Mutating a nanobody against vitelline membrane outer layer protein 1 homolog

The starting design is a 122-residue nanobody that sits across several strands and neighbouring loops of its target, the vitelline membrane outer layer protein 1 homolog from Hyloidea frogs. All structures and binding effects described here are computed predictions, not laboratory measurements.

Target sequence: MLPVLLLLGTLQNLVVAETIISVPNGAPWGDWGPMETCDEDTIIQGFQLKVEKPRGRLIDDTALNGIALYCTKNSSWEVVKIIKSAEGPFGTWRPVIWCHSGFLKNFTLRVEFKVRGDNTAANNIKFTCSDGSVVEGNGLSWGTYGPWSYDCNKGLRGIQTKVQGRRGAFRDEVGLTDVKFMCR

Starting nanobody: QVQLQESGGGLVQAGGSLRLSCAASGRTLSDYAMGWFRQAPGKEREFVAAVFFEFDYSYNADSVKGRFTISRDNAKNTVSLQMNSLKPEDTAVYYCAAGPRNRFRLASADYWGQGTQVTVSS

Here is the predicted structure of the unmutated complex.
């Protein structure tokens, strides 16, 4: 995600780093988990959300606690690995959402800003699939979607999530605040 | 360490049904991805079905989709494979396997049962 370096990076001997896509509207709070990747011979055709049911709009509400990506063999839809990065302890994994065809290539994140005194948290996510369709997560409807990320032309390969830890008296203030993906 | 014990194999007529079970001992099922592979004579061992307990997700191979259903029984610490509409091509030794909680491939399976024979007569 360094287009200036790419423009200047035609020099010999540069090591090509993995390309990372991100969005600008993630929250600054929390800590990044590890980057987790699919195997080289797989693609990512679906995703799953861990969602904590809201208990109210005015207090310690969290929405997404995790995002998982489904690594499939070639175009056979055979799931061989499921990857996730950091996650919060609350909520349940909702049903997986698949591209109709093709693979996930970019995303936009739905984030609720601190308008109501709650901290910012990610509430939903959408992806564009390589077939041009858009698939929306089964998260929550609070907040707004920001700009779309750049494309991973060969699809996603890895995920890294940022999760806000304890900030008050209760441990249930944990939630996902940002996400980024590694391209193939 | 986990020990896996299959049961439920046998001889069945084409179109019939069998239910395989895999009992796990030593650890809880939630620590694993578990499932089934099968091997017909002279063929490579092939994926049949898996369940990823942490993610509440299960998946069947295309060759058995719509006919086989993998499920779990938490009280008995078992994984079962319900096999309906059996065909002679389903004849194989069926192996229960367990591996890391987020991965289920032949190369990643850490634990294997002894296998159970399923024979489907025409």
């Amino acid at each position: 995600m360094l287009p200036v370096l790419l423009l200047l990076g035609t020099l010999q001997n540069l090591v090509v780093a993995e390309t990372i896509i991100s969005v600008p509207n993630g929250a600054p709070w929390g800590d990044w988990g590890p980057m987790e990747t699919c195997d080289e011979d797989t693609i990512i055709q679906g995703f799953q959300l861990k969602v904590e049911k809201p208990r109210g709009r005015l207090i310690d509400d969290t929405a997404l606690n995790g995002i998982a990506l489904y690594c499939t063999k070639n175009s056979s839809w055979e799931v061989v690995k499921i990857i996730k990065s950091a996650e919060g302890p609350f909520g349940t994994w909702r049903p997986v959402i698949w591209c109709h065809s093709g693979f996930l290539k970019n995303f936009t994140l739905r984030v609720e800003f601190k308008v109501r005194g709650d901290n910012t948290a990610a509430n939903n996510i959408k992806f564009t699939c390589s077939d041009g369709s858009v698939v929306e997560g089964n998260g929550l409807s609070w907040g707004t979607y920001g700009p779309w990320s750049y494309d991973c032309n060969k699809g996603l390969r890895g995920i890294q999530t940022k999760v806000q830890g304890r900030r008050g008296a209760f441990r249930d203030e944990v939630g996902l605040t940002d996400v980024k993906f590694m391209c193939r | 360490q986990v020990q896996l014990q299959e049961s439920g194999g046998g001889l069945v007529q084409a179109g019939g049904s069998l239910r395989l079970s895999c009992a796990a001992s030593g650890r809880t099922l939630s620590d694993y991805a578990m499932g089934w592979f099968r091997q017909a004579p002279g063929k490579e061992r092939e994926f049949v079905a898996a369940v990823f307990f942490e993610f509440d997700y299960s998946y069947n191979a295309d060759s058995v989709k719509g006919r086989f259903t993998i499920s779990r029984d938490n009280a008995k610490n078992t994984v079962s494979l319900q096999m309906n509409s059996l065909k002679p091509e389903d004849t194989a030794v069926y192996y229960c396997a367990a591996g890391p909680r987020n991965r289920f491939r032949l190369a990643s399976a850490d634990y294997w049962g002894q296998g159970t024979q399923v024979t489907v007569s025409s």

Residues are numbered sequentially along each chain, without an antibody numbering scheme. The binder's CDR2 loop lays Phe52, Phe55, Tyr57 and Tyr59 against a largely hydrophobic patch, while its Glu54 pairs with target Lys84. CDR3 runs along target Val80 to Ile82, making backbone hydrogen bonds and presenting arginines to target Asp39 and Asp41. Framework residue Phe47 rests on target Glu78.

Each design mutates the best binder so far, called the incumbent, and is compared with it. The starting design is the first incumbent.

Problem: What does leucine in place of Asn102 do?

Solution: It is predicted to weaken binding sharply. The backbone hydrogen bond to target Ile82 survives, but leucine cannot make asparagine's side-chain bond to that residue's backbone. Binder Tyr59 also loses its packing on target Trp77. A small polar group may suit this spot beside an exposed strand.

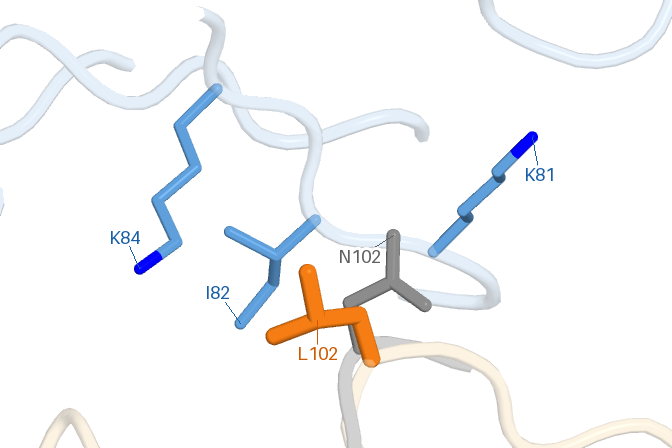
Leucine in place of Asn102 near target Lys81, Ile82 and Lys84, with the old side chain gray, the new one orange and target residues blue. Only one of the repeated predictions is pictured each time, with dashes for its possible hydrogen bonds; the text follows the consensus of the predictions, so the two can differ.

Problem: How does the binder fare with phenylalanine in place of Tyr57 and arginine in place of Tyr59?

Solution: Predicted binding is about the same, so the incumbent stays. Phe57 covers target Tyr70, Val79, Val96 and Trp98 just as tyrosine does, suggesting the hydroxyl is dispensable. Arg59 gives up target Glu78 but still packs on Trp77 and now hydrogen bonds to its backbone.

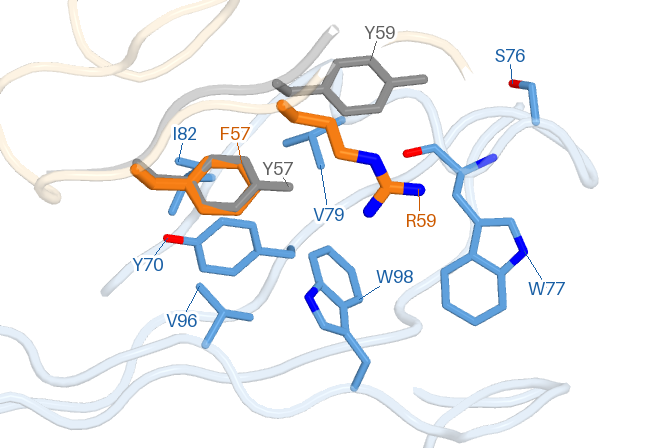
Phenylalanine in place of Tyr57 and arginine in place of Tyr59, with target Tyr70, Trp77, Val79, Val96 and Trp98.

Problem: What about lysine in place of Asn102?

Solution: This mutation is predicted to impair binding severely. As with leucine, the backbone bond to target Ile82 remains and the side-chain bond disappears. Lysine also brings a positive charge close to target Lys84, which probably adds repulsion.

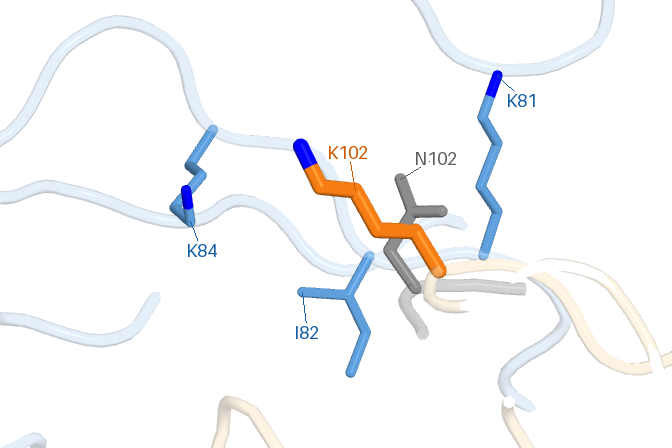
Lysine in place of Asn102, beside target Lys81, Ile82 and Lys84.

Problem: What happens with valine in place of Phe55 and aspartate in place of Asn102?

Solution: The pair is predicted to weaken binding greatly, and the nanobody can no longer be placed reliably. Valine is probably too short to span target Ala68, Ile82, Lys84 and Trp93 as Phe55 does. Aspartate lacks asparagine's hydrogen-bond donor for the strand at Ile82. Either could be responsible.

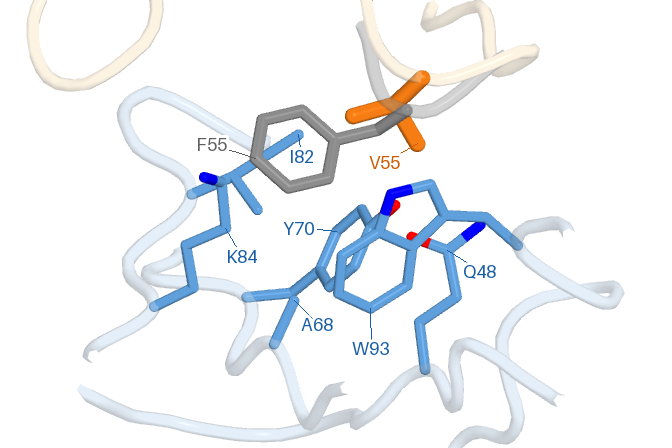
Valine in place of Phe55, overlaid on the earlier pose near target Ala68, Ile82, Lys84 and Trp93.

Problem: What follows from aspartate in place of Glu54 and glutamine in place of Arg105?

Solution: Together they are predicted to impair binding heavily, leaving the pose uncertain. Aspartate keeps the charge that pairs with target Lys84 but has less reach. Neutral glutamine cannot replace Arg105's salt bridges to target Asp39 and Asp41. Their separate costs are unknown.

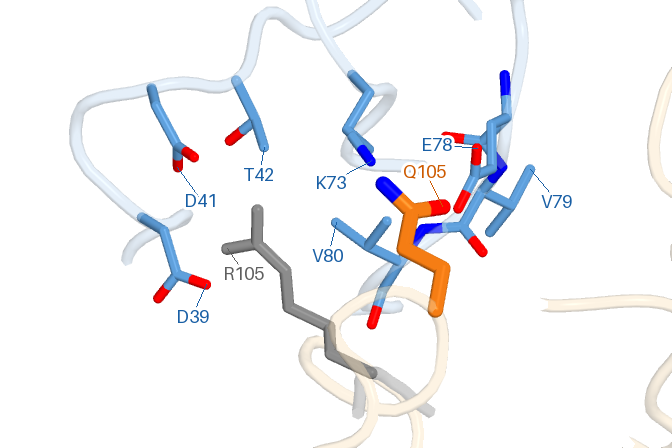
Glutamine in place of Arg105, overlaid on the earlier pose beside target Asp39, Asp41 and Val80.

Problem: How do proline in place of Tyr59 and aspartate in place of Phe104 affect the complex?

Solution: They are predicted to weaken binding drastically, and no dependable pose emerges. Proline removes the ring that lies on target Trp77 and Glu78 and constrains the binder's backbone. Aspartate puts a charge on the residue whose backbone pairs with target Val80. Either might unsettle its loop.

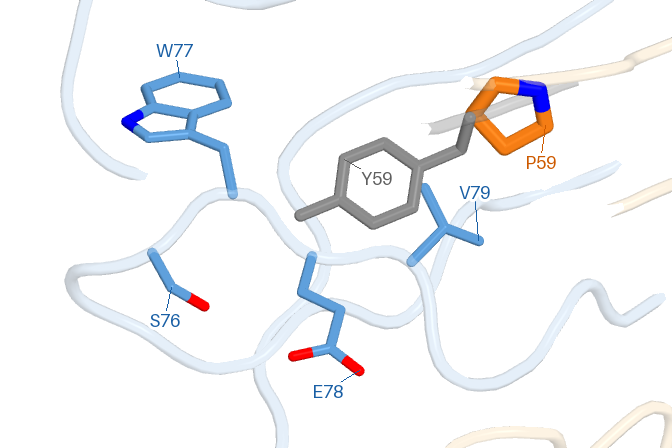
Proline in place of Tyr59, with target Ser76, Trp77, Glu78 and Val79.

Problem: What comes of methionine in place of Arg103 and histidine in place of Phe104?

Solution: This design is predicted to impair binding strongly, with its position on the target unresolved. Methionine might imitate Arg103's packing on target Lys81, but not its salt bridge to Asp39. Histidine makes the neighbouring position more polar, so the lost charge cannot take all the blame with certainty.

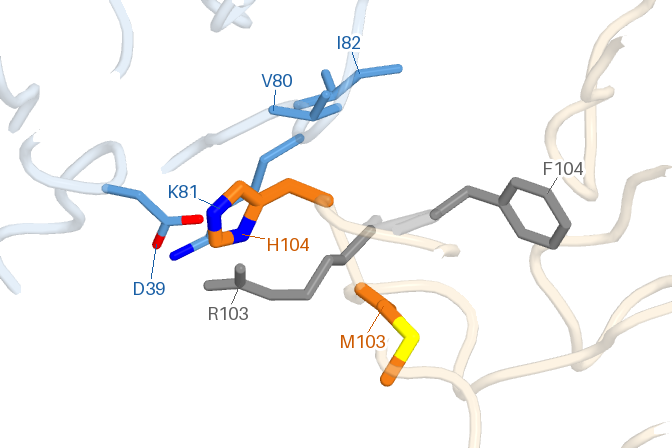
Methionine in place of Arg103 and histidine in place of Phe104, overlaid on the earlier pose near target Asp39, Val80 and Lys81.

Problem: What is the effect of methionine in place of Phe55?

Solution: Binding is predicted to stay roughly level, and the incumbent remains. Methionine loses target Ala68 but keeps the packing on Ile82, Lys84 and Trp93, along with the backbone hydrogen bond to Gln48. A long, flexible hydrophobic chain apparently can stand in for the ring.

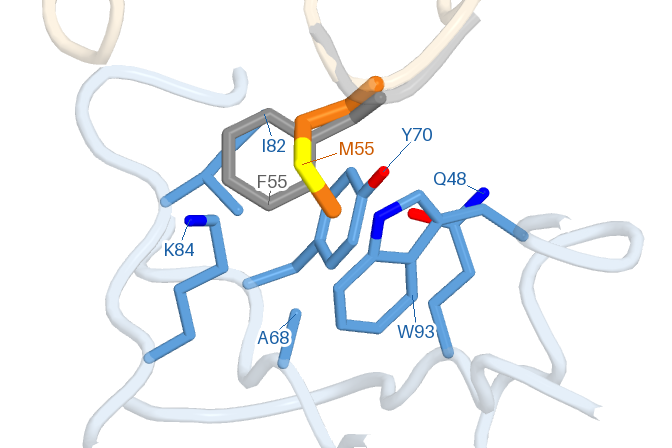
Methionine in place of Phe55, among target Gln48, Ala68, Ile82, Lys84 and Trp93.

Problem: What do isoleucine in place of Phe104 and serine in place of Ala107 do?

Solution: They are predicted to strengthen binding, and this design becomes the incumbent. Ile104 makes the same backbone hydrogen bond to target Val80, and position 107 has no lasting target contact before or after, so the contacts don't explain the gain. Beta-branched isoleucine favors an extended backbone, which might help, but neither mutation is tested alone.

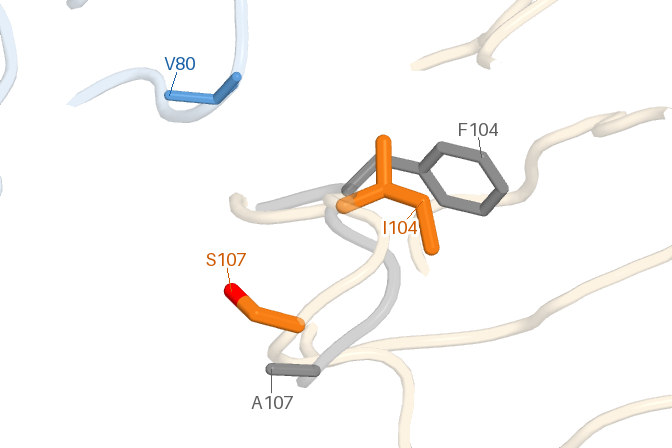
Isoleucine in place of Phe104 and serine in place of Ala107, with target Val80.

Problem: With Ile104 and Ser107 carried forward, what about lysine in place of Tyr59 and lysine in place of Asn102?

Solution: The combination is predicted to weaken binding markedly, and its pose is unreliable. Lys59 removes the ring from target Trp77 and Glu78, although arginine is tolerated there in an earlier pair. Lys102, near target Lys84, is already costly alone and is the likelier culprit.

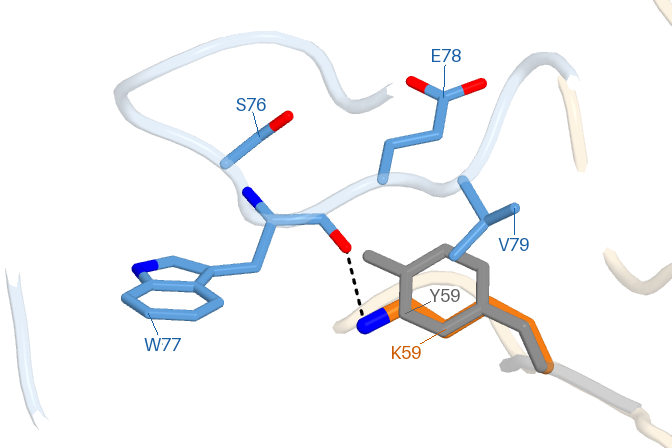
Lysine in place of Tyr59, near target Trp77, Glu78 and Val79.

Problem: How does leucine in place of Phe52 fare?

Solution: It is predicted to impair binding substantially. Phenylalanine spans target Val79 and Ile82, whereas leucine reaches only Ile82. The losses spread: binder Phe47 leaves target Glu78, and binder Tyr59 loses both its packing on Trp77 and its hydrogen bond to the Glu78 backbone. New packing of binder Glu54 on target Lys84 does not compensate.

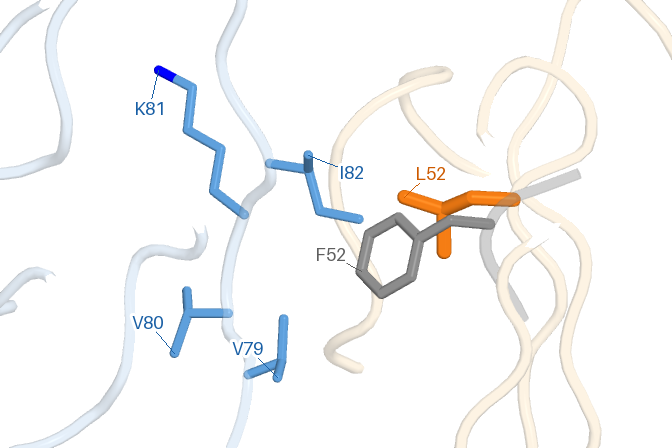
Leucine in place of Phe52, facing target Val79 to Ile82.

Problem: And methionine in place of Phe52?

Solution: This too is predicted to weaken binding by a wide margin. Methionine keeps target Ile82 but misses Val79, and binder Phe47 and Tyr59 suffer the same losses. Binder Tyr57 gains contact with Ile82, while Arg105 comes near the like charge of target Lys73. What serves at position 55 does not transfer here.

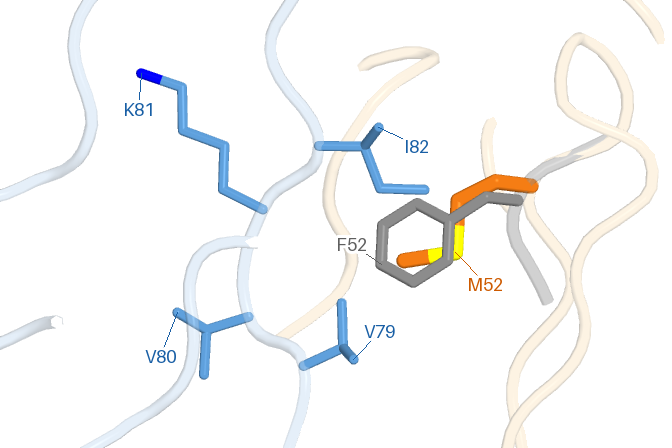
Methionine in place of Phe52, facing target Val79 to Ile82.

Problem: What does valine in place of Phe52 do?

Solution: Again, the mutation is predicted to impair binding greatly. Only the contact with target Ile82 survives at this position, and binder Phe47 and Tyr59 loosen as before. Since differently shaped hydrophobic residues give the same pattern, the broad ring probably helps seat the binder along target Trp77 to Val79.

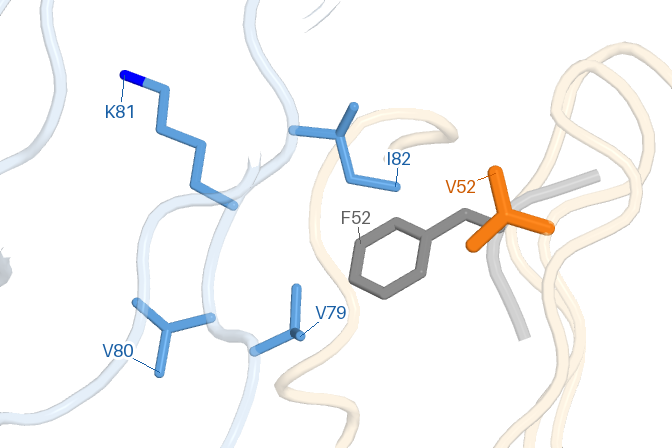
Valine in place of Phe52, facing target Val79 to Ile82.

Problem: What happens with leucine in place of Phe55?

Solution: Leucine is predicted to weaken binding considerably. It still packs on target Ile82 and Trp93 but loses Ala68, Lys84 and the backbone hydrogen bond to Gln48. Methionine keeps those last two partners, so reach and shape seem to matter beyond hydrophobicity.

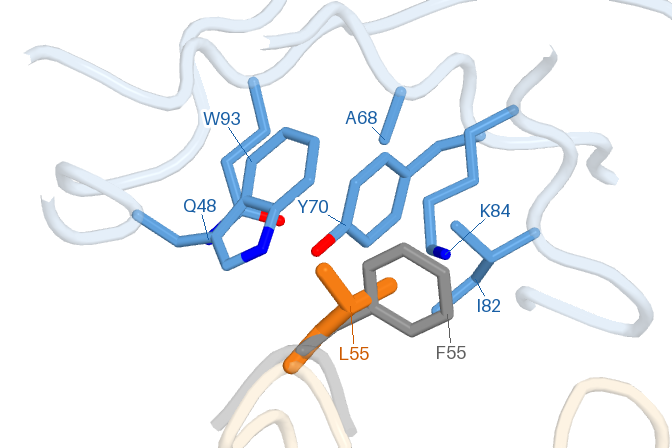
Leucine in place of Phe55, among target Gln48, Ala68, Ile82, Lys84 and Trp93.

Problem: What about lysine in place of Pro100?

Solution: This mutation is predicted to improve binding, making a new incumbent. Neither residue touches the target consistently, but binder Tyr57 and Asn102 now pack on target Ile82. Removing proline's constraint may let CDR3 settle differently. Asn102 also loses its side-chain hydrogen bond, so that bond alone is unlikely to explain the earlier preference for asparagine.

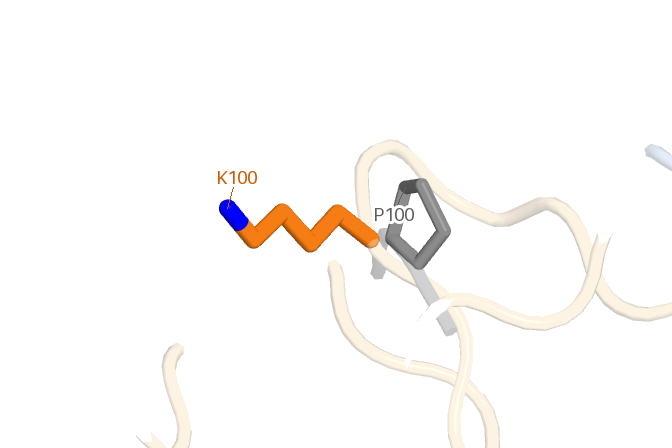
Lysine in place of Pro100, with no target residue close enough to be drawn.

Problem: With Lys100 also carried forward, how do tryptophan in place of Tyr59 and leucine in place of Arg103 fare?

Solution: They are predicted to impair binding badly, leaving no trustworthy pose. Tryptophan changes the bulk and hydrogen-bond geometry at target Trp77 and Glu78, while leucine forfeits the salt bridge to Asp39. Both designs lacking Arg103 score poorly in predicted binding, but each carries a second mutation.

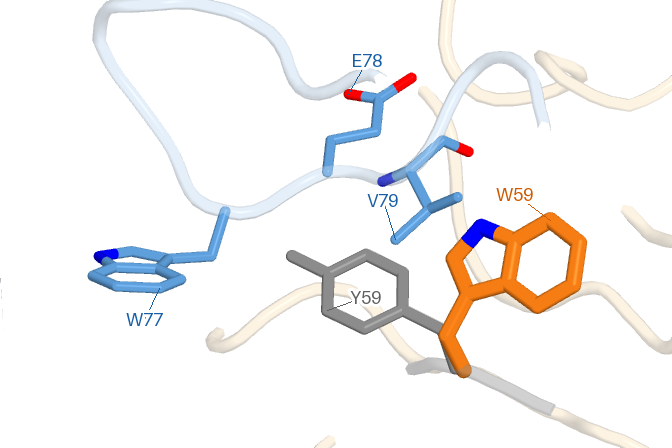
Tryptophan in place of Tyr59, overlaid on the earlier pose near target Trp77, Glu78 and Val79.

Problem: What is the effect of glutamate in place of Arg105?

Solution: The swap is predicted to weaken binding steeply. Packing on target Val80 persists, but the salt bridges to Asp39 and Asp41 give way to an encounter between negative charges. Binder Asn102 also loses its packing on target Ile82. Repulsion from the acidic loop is the likely cause.

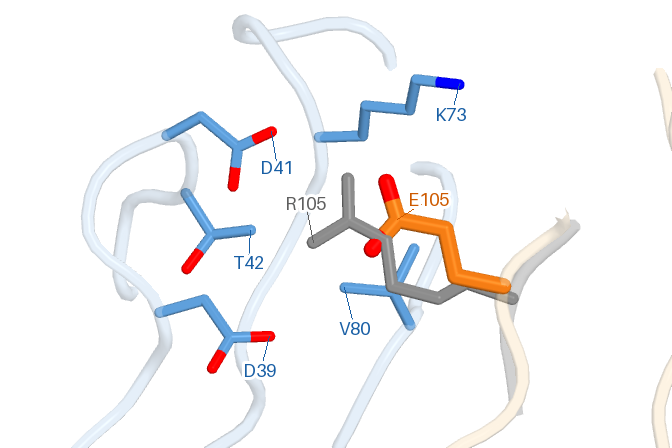
Glutamate in place of Arg105, beside target Asp39, Asp41 and Val80.

Problem: What comes of tryptophan in place of Phe55 and aspartate in place of Tyr57?

Solution: The pair is predicted to impair binding severely, and the pose becomes doubtful. Tryptophan may crowd the space between target Gln48, Ile82 and Trp93. Aspartate puts a short, charged group where Tyr57 covers target Tyr70, Val79, Ile82, Val96 and Trp98. The two effects cannot be separated.

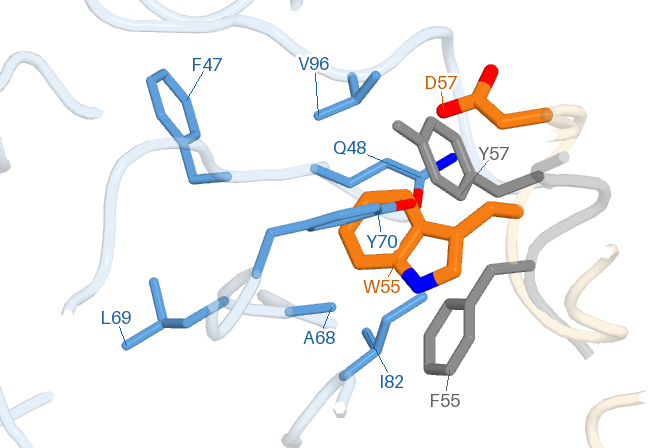
Tryptophan in place of Phe55 and aspartate in place of Tyr57, overlaid on the earlier pose near target Gln48, Tyr70, Ile82 and Val96.

The best design overall has lysine in place of Pro100, isoleucine in place of Phe104 and serine in place of Ala107. Together these CDR3 mutations are predicted to strengthen binding greatly over the start, and the modelled interface is confident.

Final nanobody: QVQLQESGGGLVQAGGSLRLSCAASGRTLSDYAMGWFRQAPGKEREFVAAVFFEFDYSYNADSVKGRFTISRDNAKNTVSLQMNSLKPEDTAVYYCAAGKRNRIRLSSADYWGQGTQVTVSS

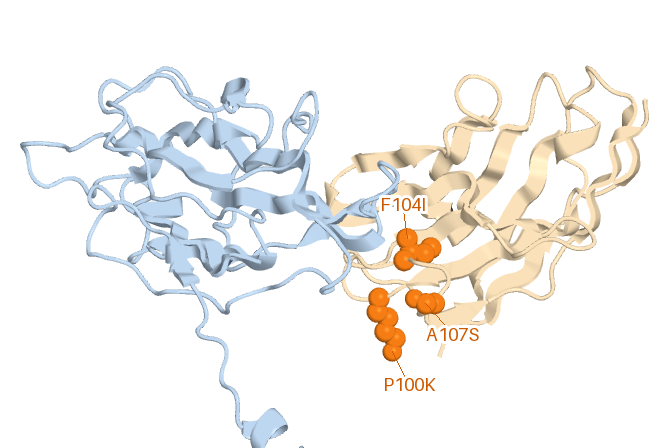
The final complex, with the target pale blue, the binder pale orange and side chains that differ from the start as orange spheres.

For this target, the predictions favor broad hydrophobic side chains in CDR2. Binder position 52 wants phenylalanine across target Val79 and Ile82. Position 55 accepts phenylalanine or methionine against target Ile82, Lys84 and Trp93, and position 57 suits tyrosine or phenylalanine over target Tyr70, Val96 and Trp98. Tyr59 serves at target Trp77, with arginine tolerated alongside Phe57. Glu54 retains its pairing with target Lys84, though it is never tested alone.

In CDR3, the predictions favor backbone pairing with target Val80 and Ile82, using asparagine at 102 and isoleucine at 104, the latter together with Ser107. Lysine is preferred to proline at 100. Arginines at 103 and 105 match the target's acidic loop at Asp39 and Asp41, with clearer evidence for 105. The predictions argue against leucine, methionine or valine at 52, leucine at 55, leucine or lysine at 102, and a negative charge at 105.